The target was the osmotically inducible protein OsmC, a member of a bacterial family of peroxide-reducing enzymes.

Target sequence: MADYRVETTRDGYRRWTARNDRGAEVRIAAADDDGAQPSFTPVELLLAAFGGCGGLVVDRTARAVEHDGLSITVESQEHPEDPSRVGTVRVTYSVDLPADANGGKAEEVFARAVRLTHERYCTVSRTVEHGVRVEAVLPSGETGFAAGPPLG

The site comprised helical surfaces and adjoining loops, where nonpolar and aromatic side chains lay among several arginines. The starting design was a 65-residue minibinder that met this site mainly through its first two helices.

Starting sequence: NSFLFTDEDIDAYFNKLEEAWDNGDEDLFDELFDLMEEAYEIYKNGGSDEELEAAKDALRAVLYQ

All structures came from modelling, and the effects on binding were computed from them rather than measured.

The first variant was S2A+K44P. Binder S2, in the N-terminal loop, had no stable contact, and K44 in helix 2 only grazed target E66. Predicted binding was essentially unchanged, so the starting design remained the running best. A2 met target P98 and binder F3 gained packing on target K105, A106 and V109, while P44 made no lasting contact and binder Y43 lost its hold on E66. These gains and losses may have cancelled.

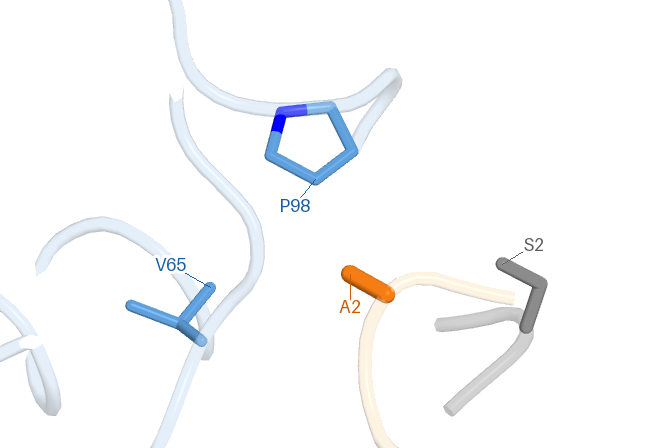
S2A near target V65 and P98, with the old binder laid onto the new pose (old side chain gray, new one orange, target residues blue). Throughout, dashed lines are the polar contacts of just the one model drawn; a bond that most other predictions lack is treated as absent in the text.

N15Q+Y43G changed a helix 1 asparagine that brushed target R112 and a helix 2 tyrosine that packed against and hydrogen-bonded to target E66. This variant was predicted to bind more weakly, and no reliable pose emerged. Glycine removed the ring and could have loosened the helix, although neither swap was tested alone.

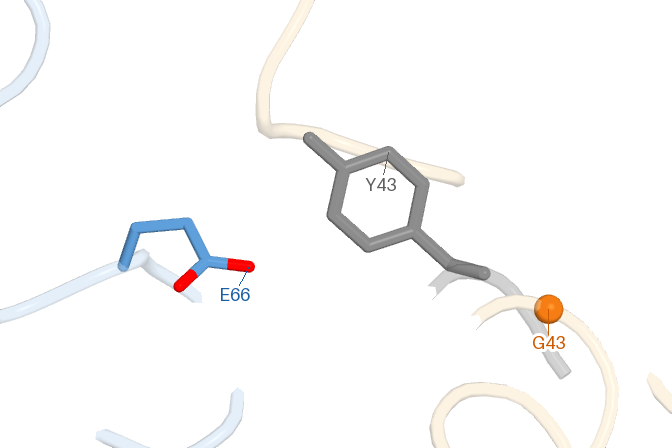
Y43G beside target E66.

In L4E+W21F, the old loop leucine lay at the fringe of target N102, and the helix 1 tryptophan rested against target R120, Y121 and R126. The pair was predicted to bind more tightly and became the running best. E4 only skimmed target D100 and N102. F21 kept the tryptophan's partners and added a backbone hydrogen bond to Y121, while binder E18 gained packing on R120. The smaller ring may have fitted better, but E4 could also have contributed.

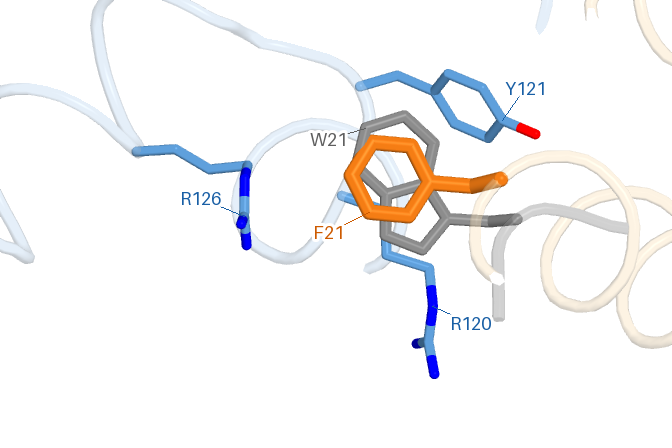
W21F against target R120, Y121 and R126.

Y40D replaced a helix 2 tyrosine that lay against target R63 and E66. The result was predicted to bind far worse and could not be placed with confidence. Aspartate probably gave up the ring's packing surface while bringing a negative charge toward E66.

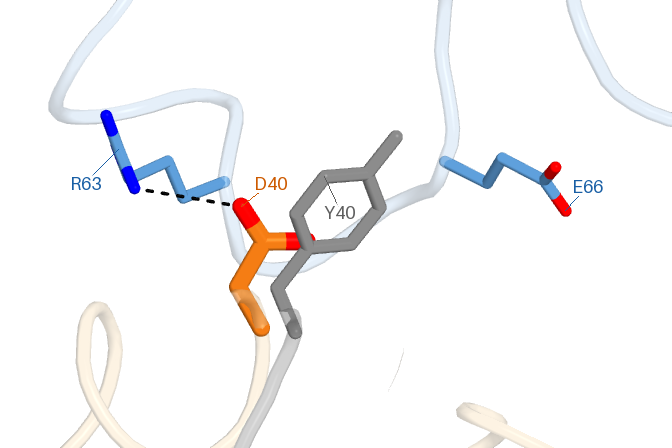
Y40D with target R63 and E66.

N15D+F21W altered the asparagine now hydrogen-bonded to target R112 and restored tryptophan where phenylalanine met target R120, Y121 and R126. Weaker binding was predicted, with no dependable pose. This agreed with a preference for phenylalanine at binder position 21, though the effect of N15D could not be separated.

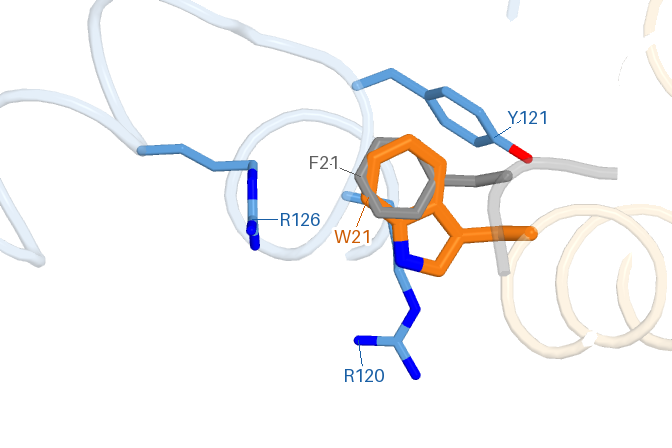
F21W beside target R120, Y121 and R126.

F3N exchanged a loop phenylalanine that made only glancing contact with target R63, A64 and E66. The variant was predicted to bind much more weakly, and its placement was uncertain. Such light contacts did not explain so large a loss.

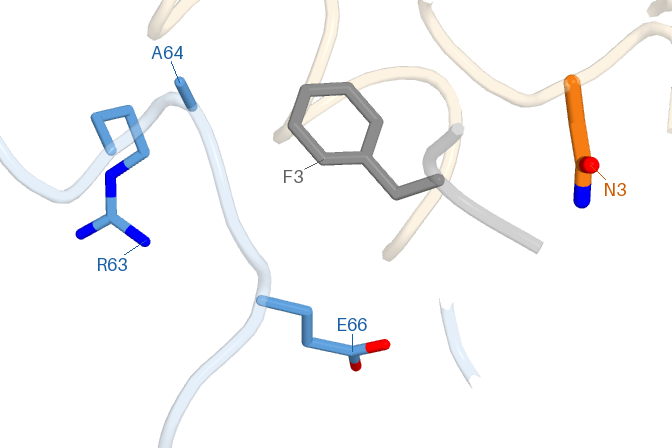
F3N near target R63, A64 and E66, with the variant laid onto the earlier design's pose.

D11N+F21H changed a helix 1 aspartate salt-bridged to target R112, along with the ring against target R120, Y121 and R126. It was predicted to bind worse. N11 held R112 by a hydrogen bond instead. H21 packed against R120 and Y121 and hydrogen-bonded to the R120 backbone, but lost R126. Either the missing charge pair or the reduced packing could have been responsible.

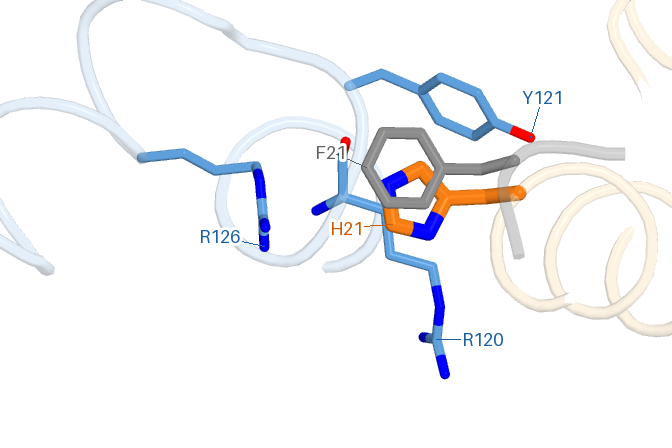
F21H with target R120, Y121 and R126.

L17V+F33Y involved both helices. Binder L17 touched target L116 and made a backbone hydrogen bond to Y121, while binder F33 leaned on target R60. Far weaker binding was predicted, and the model gave no trustworthy pose. Valine is shorter than leucine and less suited to helices, and tyrosine adds a hydroxyl that is costly to bury, so either swap might have disturbed the interface.

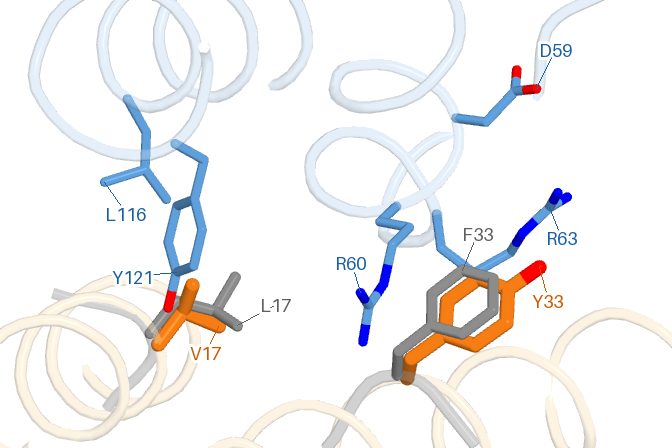
L17V and F33Y among target D59, R60, R63, L116 and Y121.

F29W enlarged a helix 2 ring that contacted target R60 and Y121. This single swap was predicted to bind far more tightly and was carried forward. W29 packed against Y121 alone, and binder L17 and F33 also gained packing on that tyrosine, although F21 lost its backbone hydrogen bond to it. The likely benefit was a more complete nonpolar enclosure of Y121.

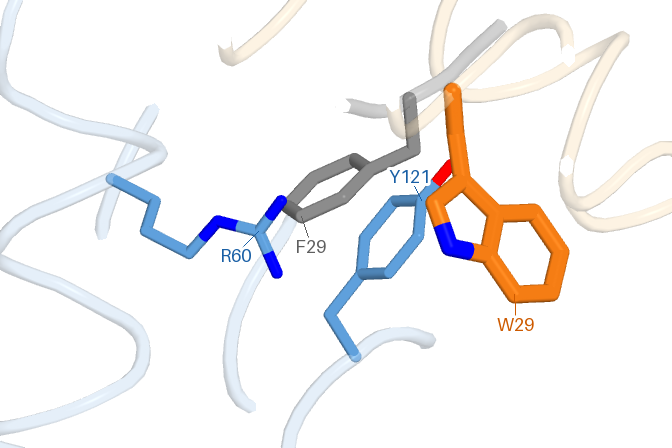
F29W beside target R60 and Y121.

In I10W+D30E, the original helix 1 isoleucine touched target V109, and the helix 2 aspartate formed a salt bridge with target R60. The variant was predicted to bind better and became the running best. Both new residues kept those partners. In the binder's loop, S2 gained a hydrogen bond to the backbone of target G103, and F3 gained packing on target A64 and a backbone hydrogen bond to N102. Binder Y13 and M36 lost contact with target A64 and R63, respectively. A better-seated loop may have accounted for the gain, which could not be assigned to either swap.

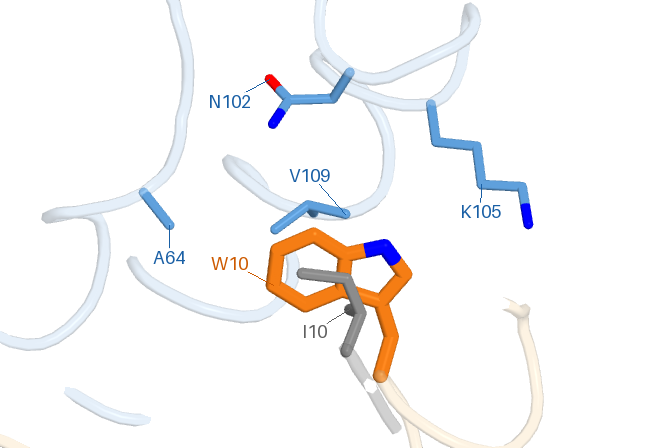
I10W among target A64, N102, K105 and V109.

F21D put a carboxylate in place of the ring lying against target R120, Y121 and R126. The design was predicted to bind far worse. D21 still touched R120 and Y121 but not R126, binder L17 lost its packing on Y121, and binder N15 and E18 lost their polar links to target R112. Despite its arginines, this patch appeared to favor a broad nonpolar face over an opposite charge.

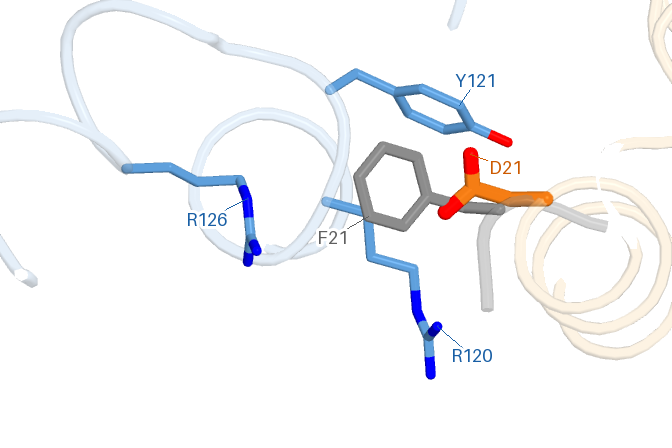
F21D against target R120, Y121 and R126.

F3R replaced the loop phenylalanine, which by now packed against target A64 and E66 and made backbone hydrogen bonds to E66 and N102. Binding was predicted to be much weaker, and no pose was convincing. As with asparagine, a polar side chain seemed unable to stand in for the ring.

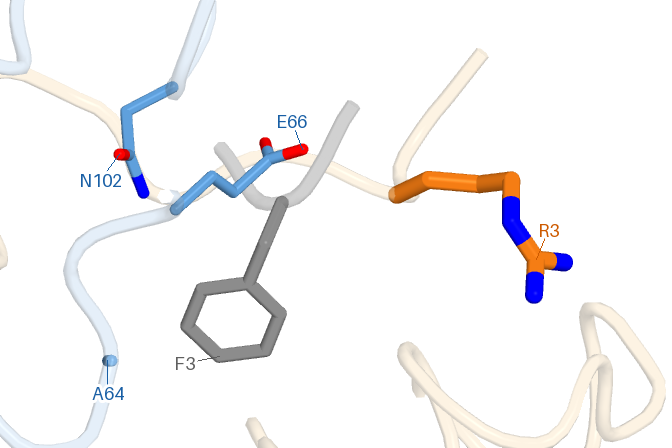
F3R near target A64, E66 and N102, with the variant laid onto the earlier design's pose.

F21V+Y43F changed the ring facing target R120, Y121 and R126 and the tyrosine that touched and hydrogen-bonded to target E66. Together the swaps were predicted to make the design bind far more weakly. V21 kept R120 and Y121 but missed R126, F43 had no persistent contact, and binder E18 lost its salt bridge to target R112. Shorter reach at position 21 and the missing hydroxyl at 43 were both plausible causes.

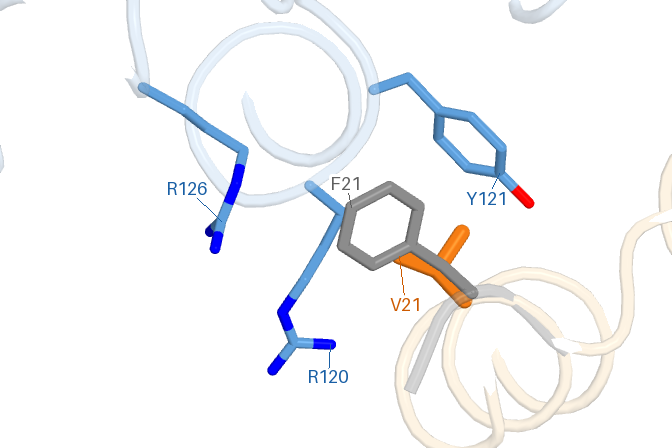
F21V with target R120, Y121 and R126.

N15D+F21H revisited the asparagine hydrogen-bonded to target R112 and the phenylalanine on target R120, Y121 and R126. This combination was predicted to bind worse. D15 formed a salt bridge with R112, binder E18 switched its bridge from R112 to R120, and binder E4 met target N102. H21 again bonded to the R120 backbone and lost R126, a change that the new contacts apparently did not offset.

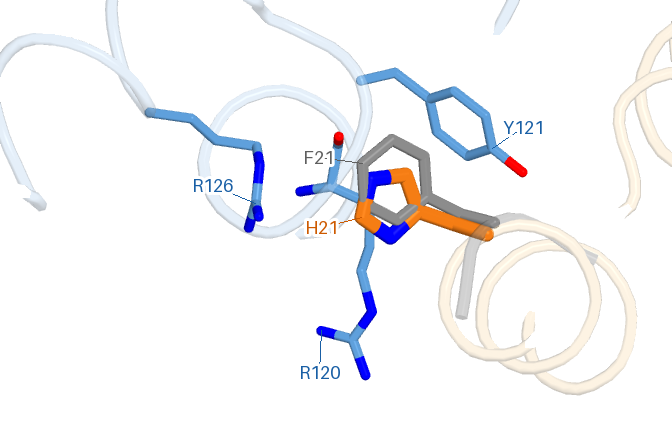
F21H beside target R120, Y121 and R126.

W10I+F21H returned isoleucine to the position touching target V109 and again exchanged the ring on target R120, Y121 and R126. The prediction was for weaker binding. I10 kept V109, and H21 behaved as before. Binder S2 and F3 lost the contacts gained with I10W+D30E, while binder E4 picked up target A101 and N102 and binder D7 packed against target K105. This suggested that W10 helped position the loop, but histidine featured in other variants with poorer predictions and might alone have explained the loss.

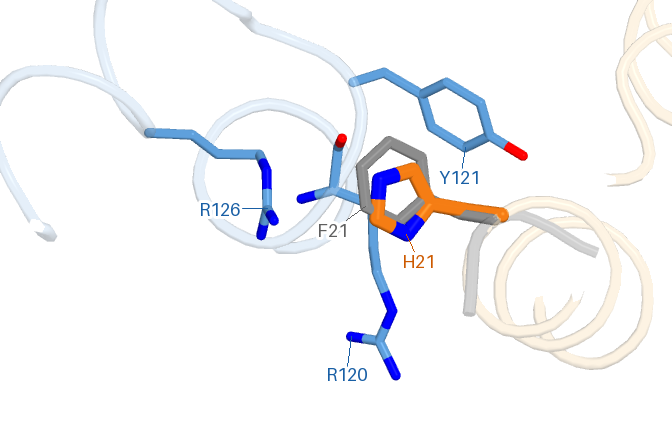
F21H against target R120, Y121 and R126.

F3K+A20Y changed the loop residue engaging target A64, E66 and N102 and a helix 1 alanine at the edge of target Y121. The variant was predicted to bind far worse. Neither new side chain held a stable contact. Binder S2 lost target G103, and binder N15 and E18 lost their links to target R112, although binder K44 gained a salt bridge with target D68. Removing F3 was a likely cause given the earlier swaps there, but the bulk of Y20 may have added to it.

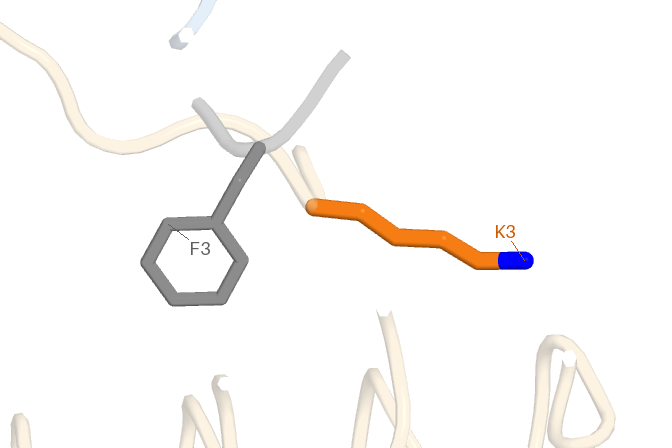
F3K, with the old binder laid onto the new pose.

The best design overall carried L4E+I10W+W21F+F29W+D30E. It was predicted to bind far more tightly than the start, with a confidently modelled interface.

Final sequence: NSFEFTDEDWDAYFNKLEEAFDNGDEDLWEELFDLMEEAYEIYKNGGSDEELEAAKDALRAVLYQ

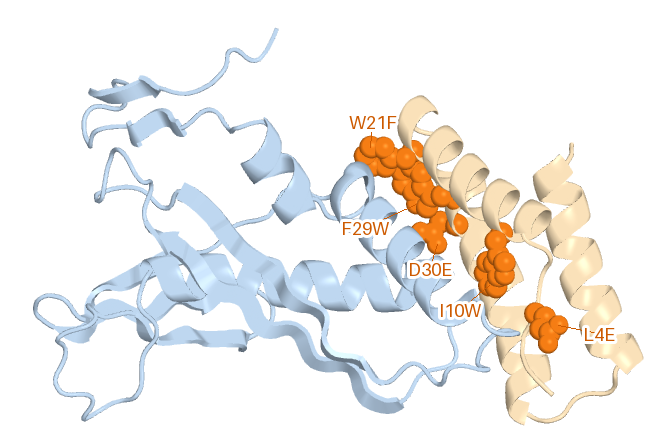
The final complex, with the target pale blue, the binder pale orange and side chains that differ from the start as orange spheres.

The predictions favored a binder that surrounded target Y121 with nonpolar side chains, namely L17, F21, W29 and F33, with W29 the clearest single gain. Binder W10 and F14 extended this surface over target V109, and F14 also covered A113 and L116, though it was never varied. Phenylalanine was the preferred residue among those tried at binder positions 3 and 21, and the tyrosines at 40 and, less certainly, 43 suited the target loop from R63 to E66.

Around these rings, acidic binder residues paired with the target's basic ones: D7 with K105, D11 and E18 with R112, D22 with R120, E30 and D34 with R60, and E37 and E41 with R63. Most of these pairs went untested. The predictions argued most clearly against trading the rings at binder positions 3, 21 and 40 for small polar or charged side chains, even where a target arginine lay close by.